Scientist: The target is a MarR family transcriptional regulator from Actinomycetes: MADGVRWLDDAERAAWTGYRQMKRALDARVASELTADSGLSEPDYDVLSLLNDSAAPRWCIKDLGTRLLWSPSRTSHHLARMASRGLIDRFPCETDARGTDISLTATGRRAIETAAPAHVESVRRHFIDQLTPTDLADLARITSKVTAHLRSLGQQ

The starting design is a 64-residue minibinder: REPLYVLVFEDEKAFIRAQRRVKDSGLKIRQYPRQRDGKLQLAVRFKGASEEEKREIIRYLLSR

Folding the sequences together gives this model.
Amino acid sequence: MADGVRWLDDAERAAWTGYRQMKRALDARVASELTADSGLSEPDYDVLSLLNDSAAPRWCIKDLGTRLLWSPSRTSHHLARMASRGLIDRFPCETDARGTDISLTATGRRAIETAAPAHVESVRRHFIDQLTPTDLADLARITSKVTAHLRSLGQQ
Amino acid sequence: REPLYVLVFEDEKAFIRAQRRVKDSGLKIRQYPRQRDGKLQLAVRFKGASEEEKREIIRYLLSR
């Protein structure tokens, strides 16, 4: 390569483009089914499932956004919409009046609990059940490697 | 206003155990379990406890 670029070889390109194509197609299909089944968007589901699965019943709004890799603007805007729909509560932090805390409402809990079985079935049908146990083990190993690298960059 | 004591946890099992201990203790303790500043926190306020009682309770909440 005359420009000094380390271009991907055929195997590297197949892996990279295969991952990208799979992610786009999978995300689109699963999000479409989630909306059809529950009326939730993927961002709605991500917030509700995080709160429902959390050991902590309350989250600082900034921590929630950081965990989801959302910008502060996206976080504030999307959570405001979810609050107006009754899925979450926002309130001043009891121990720090300048903070805003988020908690799951009873309506939000019912929404995620109702949506989760069909959503899991979508993930199984389109992803998990298409893979062998060896495939799943390899995928877990591979994704752990890349995630560990990306996480280490945030520590620098 | 009563002092706020903030207990920080790395382990979810310890965090849940501490919350259960506050609930089961029957003591006048308000707890505010939360995810804040990137950490699992159990913030607590005592009502009517002596400083020695607070230290004993905090030790218990953090113990294995």
């Amino acid at each position: 390569m005359a420009d000094g670029v380390r271009w991907l070889d055929d195997a590297e390109r197949a892996a990279w483009t295969g991952y990208r194509q799979m992610k786009r197609a999978l995300d689109a299909r699963v999000a479409s089914e989630l909306t059809a089944d529950s009326g939730l968007s993927e961002p709605d589901y991500d917030v509700l499932s995080l709160l429902n699965d959390s050991a902590a019943p309350r989250w600082c709004i900034k921590d929630l956004g950081t965990r989801l890799l959302w910008s502060p603007s996206r976080t504030s805007h999307h959570l405001a919409r979810m609050a107006s729909r009754g899925l979450i509560d926002r309130f001043p932090c009891e121990t720090d009046a300048r903070g805003t805390d988020i908690s799951l409402t009873a309506t939000g809990r019912r929404a995620i609990e109702t949506a989760a079985p069909a959503h899991v079935e979508s993930v199984r049908r389109h992803f998990i059940d298409q893979l062998t146990p060896t495939d799943l083990a390899d995928l877990a190993r591979i994704t752990s490697k890349v995630t560990a690298h990306l996480r280490s960059l945030g520590q620098q | 206003r009563e002092p706020l004591y903030v207990l920080v946890f790395e382990d979810e099992k310890a965090f849940i155990r501490a919350q259960r201990r506050v609930k089961d203790s029957g003591l006048k303790i308000r707890q505010y379990p939360r995810q804040r500043d990137g950490k699992l926190q159990l913030a607590v306020r005592f009502k009517g406890a002596s400083e020695e009682e607070k230290r004993e309770i905090i030790r218990y909440l953090l113990s294995r």

How does it sit on the target?

Colleague: Its second strand runs alongside a target strand, with binder Q35 making backbone hydrogen bonds to target R58 and C60. Binder Y32 and L4 lie against the target loop containing T95, while the backbone of binder residues 36 to 38 bonds to D63 in a target helix. From the binder's first helix, E12 and F15 rest on target A55. These structures and every effect on binding are computed predictions, not measurements.

Scientist: Call the best design so far the reference, with each candidate adding a mutation to it. Does R30E hold the target more tightly than the start?

Colleague: Seemingly not; its predicted grip stays similar. At this position in the binder's second strand, neither arginine nor glutamate keeps a lasting contact with the target. The start remains the reference.

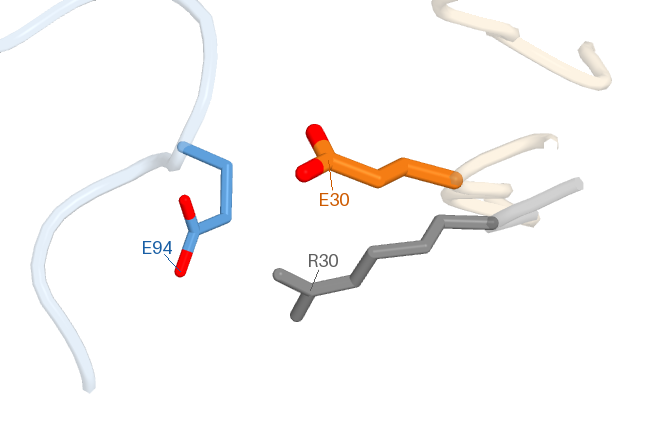
R30E near target E94, with the old side chain gray, the new one orange and target residues blue. Here and below, any dashes link polar atoms that lie close in one sampled model; some don't hold up in repeat predictions, and the text doesn't count them.

Scientist: Is the R34H candidate a better binder than the reference?

Colleague: No, they're predicted to be on par. In the second strand, arginine hydrogen-bonds to target T95. Histidine bonds to target D101 instead and rests against R58 and T95, while binder R36 gains contact with target D96. The exchange seems to even out, so R34 stays.

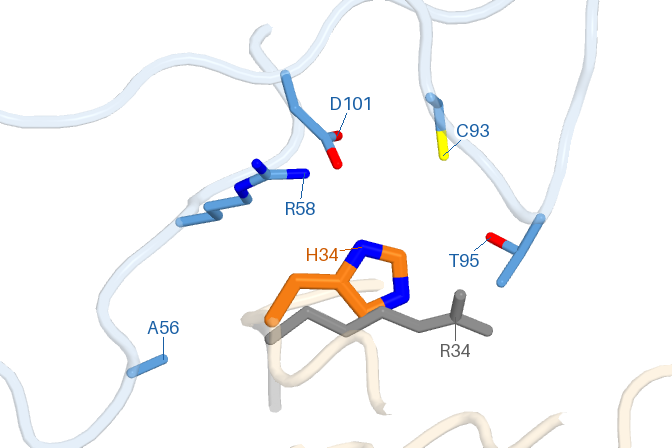
R34H with target R58, T95 and D101.

Scientist: Does L4W outperform the reference at binding?

Colleague: Yes, by a wide predicted margin. Leucine in this binder loop touches only target T95. Tryptophan covers both E94 and T95 and hydrogen-bonds to the E94 backbone. Binder Y32 also gains contacts with target R58, F91 and C93. The broad indole ring, with a hydrogen-bond donor that leucine lacks, may help seat this whole patch. L4W is carried forward.

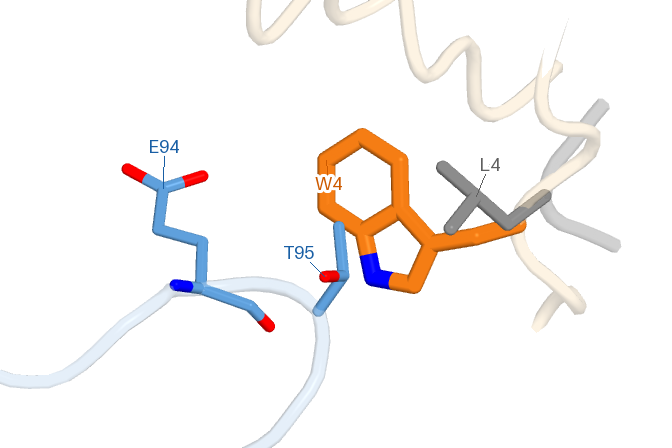
L4W beside target E94 and T95.

Scientist: Does Y32F strengthen or weaken the complex?

Colleague: It is predicted to weaken it. In the new reference, this second-strand tyrosine nestles among target R58, F91, C93, E94 and D101, hydrogen-bonding to D101. Phenylalanine keeps only R58 and E94. Binder P33 loses its backbone hydrogen bond to target R58, and binder R36 trades contact with target C60 for a backbone bond to D63. The hydroxyl probably holds the ring in place, and Y32 stays.

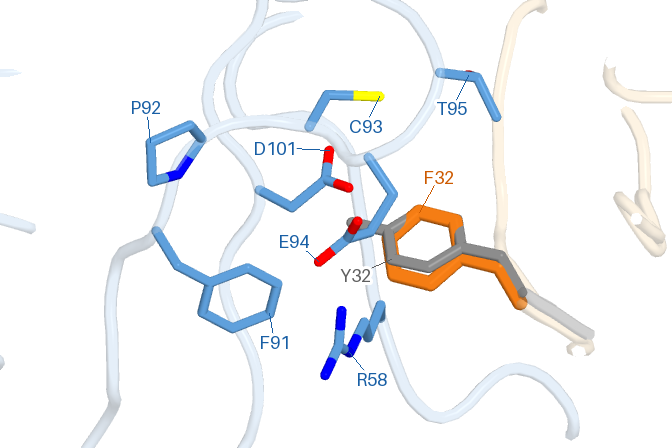
Y32F among target R58, F91, C93, E94 and D101.

Scientist: Does Q35A hold on more tightly?

Colleague: Apparently not; the modelled grip is similar, and the reference stands. Alanine preserves the backbone pairing with target R58 and C60 and still touches W59, which suggests that glutamine's amide adds little.

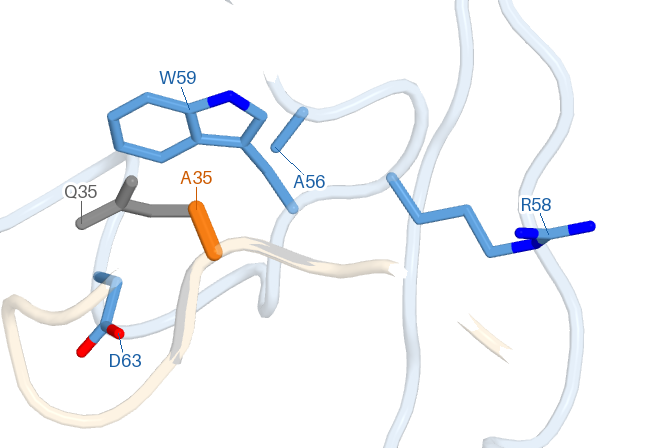
Q35A with target R58, W59 and D63.

Scientist: Does R30K make a better binder?

Colleague: No, the prediction puts them level. In the current reference, binder R30 forms a salt bridge with target E94, and lysine, also positive, keeps it. Binder Y32 loses contact with target F91 at no evident cost. R30 is retained.

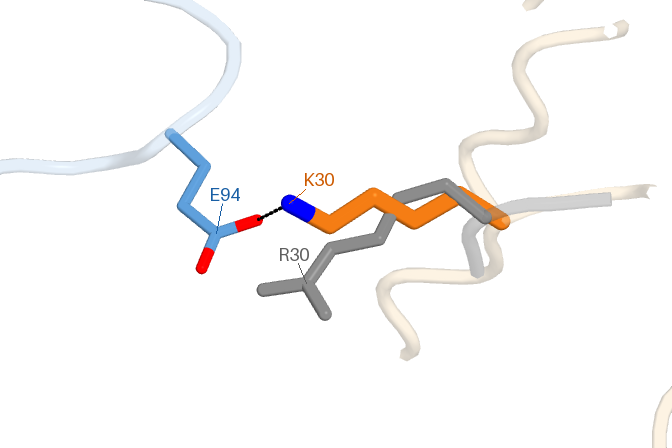
R30K beside target E94.

Scientist: Does Q35F outperform the reference?

Colleague: Yes, it is predicted to bind better. Phenylalanine keeps the strand pairing with target R58 and C60 and the contact with W59, and also reaches target D63. A large nonpolar ring plausibly covers the surface beside that tryptophan better than glutamine does. Q35F joins L4W in the reference.

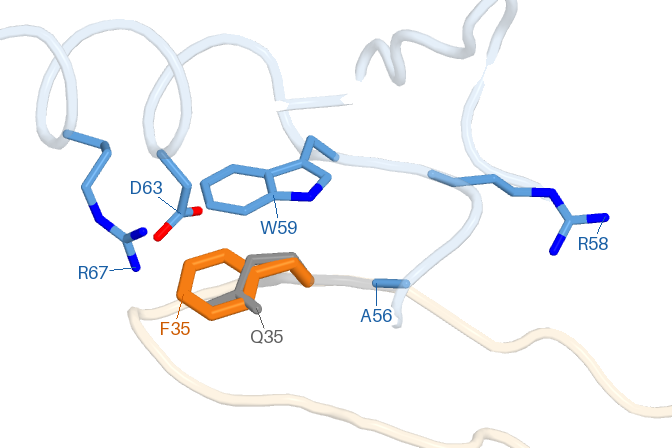
Q35F with target W59, D63 and R67.

Scientist: Is the complex stronger or weaker with Y32T?

Colleague: Weaker, as modelled. Threonine touches target R58 and E94 and hydrogen-bonds to E94, but gives up tyrosine's contacts with C93, T95 and D101. The backbone bond from binder P33 to target R58 goes too. A hydroxyl on so short a side chain apparently cannot reach D101, and tyrosine stays.

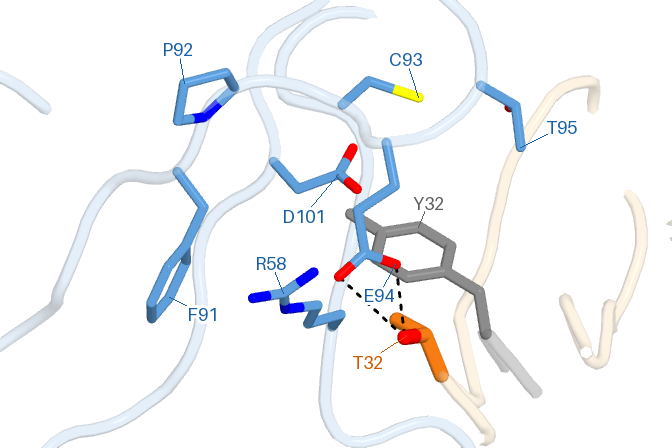
Y32T among target R58, C93, E94, T95 and D101.

Scientist: Does F35N tighten the hold?

Colleague: Seemingly not; the predicted grip loosens sharply, so F35 is kept. Asparagine retains the backbone pairing and target W59 but no longer reaches D63, and binder R36 comes off target C60. Losing the ring's coverage probably contributes. Asparagine may also suit this strand poorly, though the contacts don't establish that.

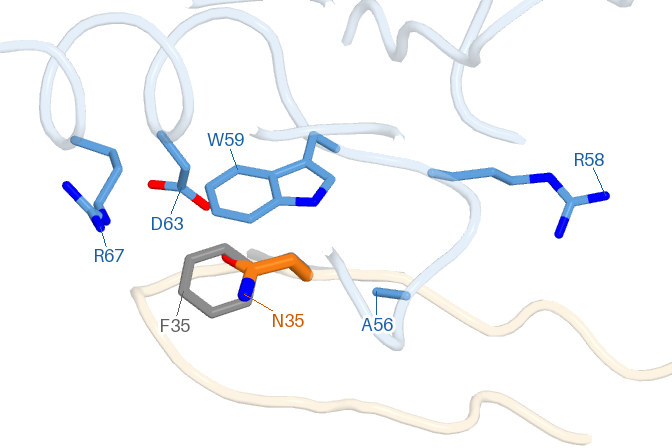
F35N with target R58, W59 and D63.

Scientist: Is R36F a better binder than the reference?

Colleague: No, they're expected to be on par. At the end of the second strand, phenylalanine still touches target C60 but loses arginine's salt bridge to D96. Meanwhile, binder R34 exchanges its hydrogen bond to target T95 for contact with C93 and a salt bridge with D101, and binder D37 no longer has its charge near target D63. These shifts may compensate. R36 stays.

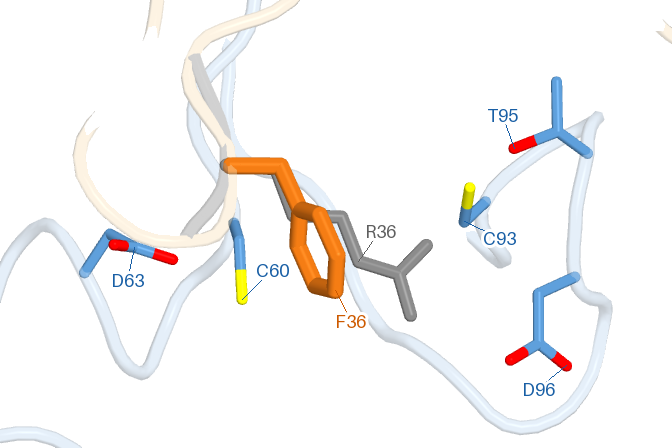
R36F with target C60, D63 and D96.

Scientist: Does Y32R outperform the reference at binding?

Colleague: No, it is predicted to underperform badly. Arginine makes a salt bridge with target E94 but abandons tyrosine's other partners, including D101. Binder R30 loses its own bridge to E94, and binder P33 its backbone bond to target R58. The new charge seems merely to take over a neighbour's partner while vacating the ring's site. The mutation is dropped.

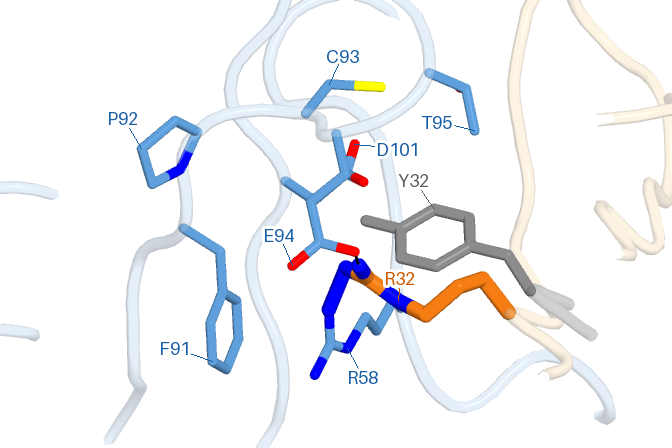
Y32R among target R58, C93, E94 and D101.

Scientist: Does E12M strengthen or weaken the complex?

Colleague: It weakens it greatly in the prediction, so E12 stays. Both glutamate and methionine rest on target A55 from the binder's first helix, and the contacts don't explain the drop.

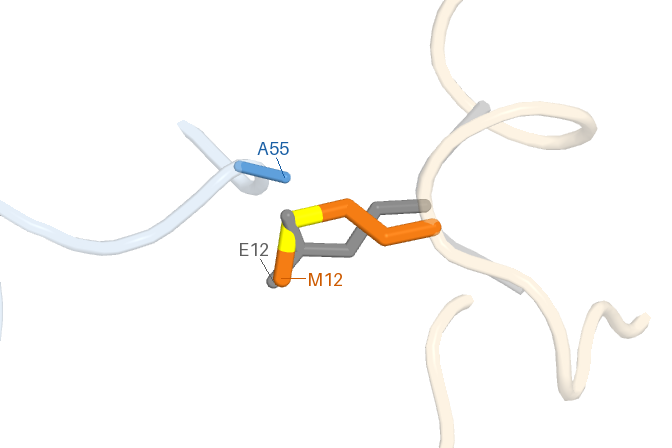
E12M beside target A55.

Scientist: Does R34H grip more tightly when added to L4W/Q35F?

Colleague: Seemingly yes; the computed grip improves. Both side chains lie against target R58, and histidine again moves the hydrogen bond from target T95 to D101. That swap is neutral in the starting design, so its value appears to depend on the surroundings created by W4, F35 or both. The reference becomes L4W/R34H/Q35F.

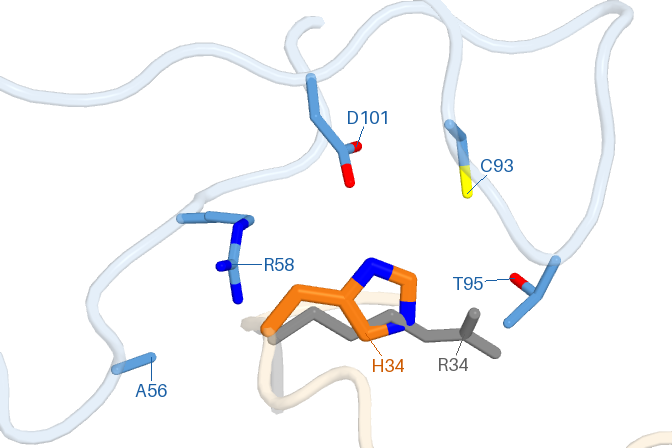
R34H among target R58, C93, T95 and D101.

Scientist: On that reference, is R30E the better binder?

Colleague: No, they come out level in the prediction. Here the charge reversal removes a salt bridge with target E94, and glutamate finds no stable partner on the target. That bridge therefore seems to contribute little. The reference keeps R30.

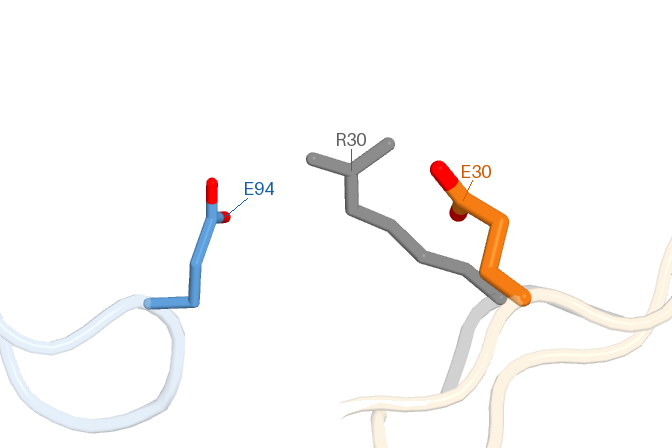
R30E near target E94.

Scientist: Does A43V outperform the reference?

Colleague: No, its predicted binding is far poorer. Alanine, in the binder's third strand, only grazes target T95. Valine makes fuller contact, but binder W4 loses its hydrogen bond to the backbone of target E94. The extra bulk may push that target loop out of line with the tryptophan. A43 stays.

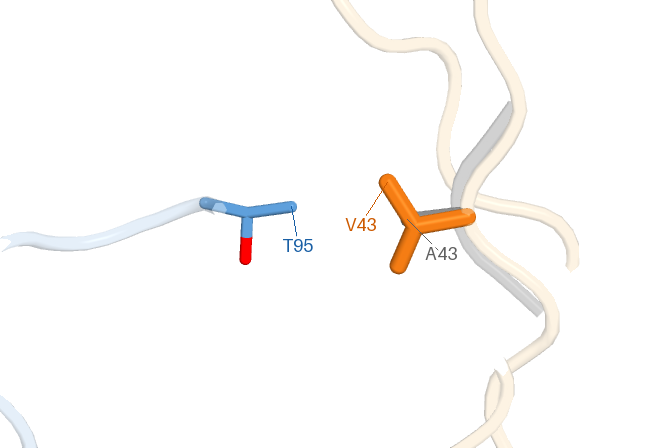
A43V beside target T95.

Scientist: Does Y32L make the complex stronger or weaker?

Colleague: Much weaker, by prediction. Leucine still touches target R58 and E94, but loses C93 and the hydrogen bond to D101, and binder P33 again loses its backbone bond to target R58. Hydrophobic bulk alone seems a poor substitute for tyrosine, which is retained.

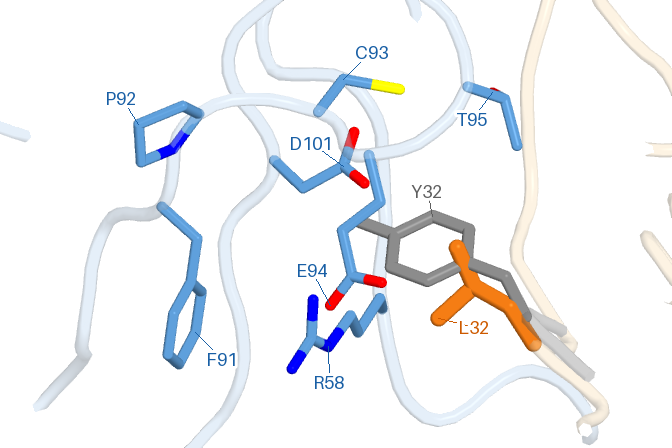
Y32L among target R58, C93, E94 and D101.

Scientist: Does E12D hold the target more tightly?

Colleague: Seemingly not; the modelled grip stays similar, and E12 remains. Aspartate touches target A55 just as glutamate does. Since methionine makes that contact too yet fares far worse, negative charge or polarity may matter here more than length.

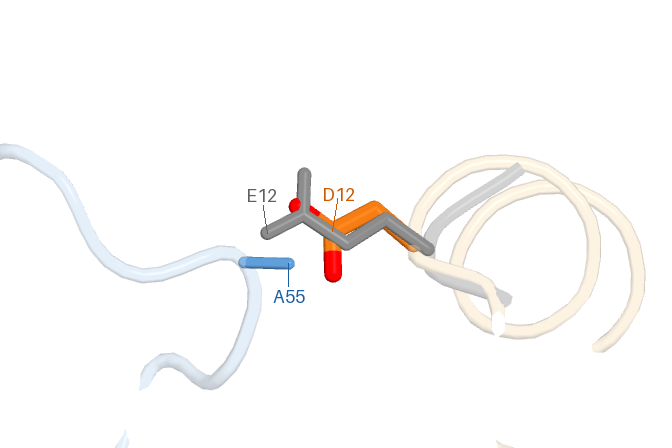
E12D beside target A55.

Scientist: Is the D37E candidate a better binder?

Colleague: No, it's predicted to match the reference, which stands. Aspartate in this binder loop makes a backbone hydrogen bond to target D63, with the two negative charges close together. Glutamate keeps the bond and avoids that close approach, so any repulsion there is probably minor.

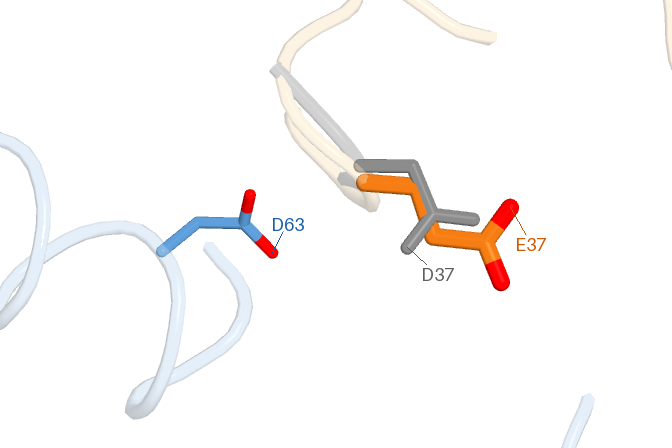
D37E beside target D63.

Scientist: Does R36L outperform the reference?

Colleague: No, it is predicted to fall far short and is not kept. Arginine lies against target C60 and D96 and forms a salt bridge with D96. The leucine candidate cannot be placed reliably on the target, so its contacts are unknown. The missing charge alone is an unlikely explanation, because phenylalanine is tolerated. Perhaps this position prefers a long side chain with a flat end.

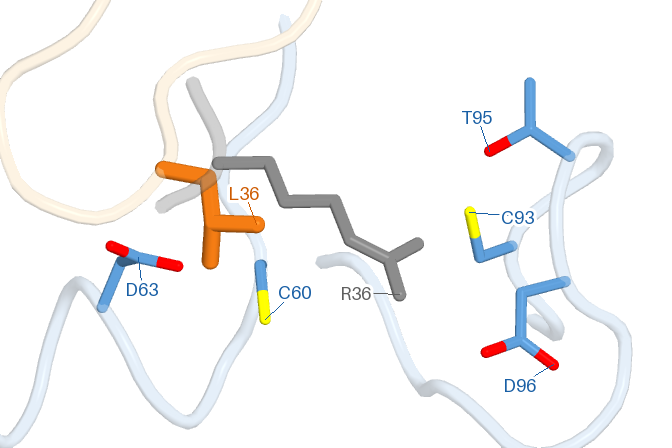
R36L laid onto the earlier design's pose, with target C60, D63 and D96.

Scientist: Which design is best overall?

Colleague: L4W/R34H/Q35F, which has a confidently modelled interface and is predicted to bind far better than the start. Its sequence is: REPWYVLVFEDEKAFIRAQRRVKDSGLKIRQYPHFRDGKLQLAVRFKGASEEEKREIIRYLLSR

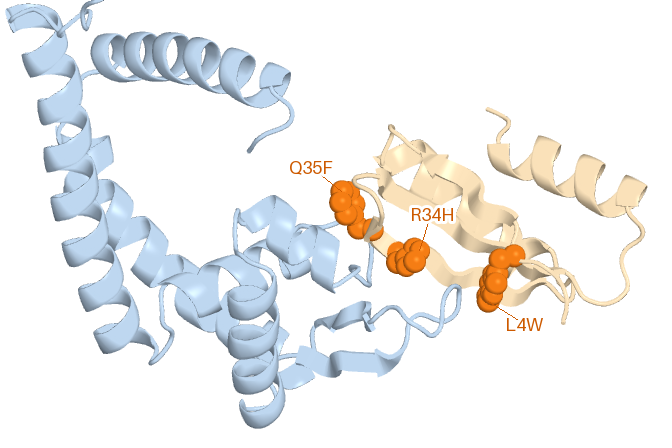
The whole final complex, with the target pale blue, the binder pale orange and the side chains changed by L4W/R34H/Q35F as orange spheres.

Scientist: So what does this target want from a binder?

Colleague: The predictions favor a strand paired with target R58 and C60, supported by rings that fit the neighbouring surface. On the binder, that means tryptophan at position 4 against target E94 and T95, and phenylalanine at 35 against target W59 and D63. It also means tyrosine at 32 and, with those in place, histidine at 34, both hydrogen-bonding to target D101.

Around that core, they favor a small alanine at binder position 43, an acidic residue at 12, and arginine or phenylalanine at 36. Binder positions 30 and 37 tolerate the mutations tried. The changes to avoid are methionine at 12, asparagine at 35, leucine at 36, valine at 43, and replacing Y32, where even phenylalanine gives up the hydrogen bond to target D101 and weakens predicted binding.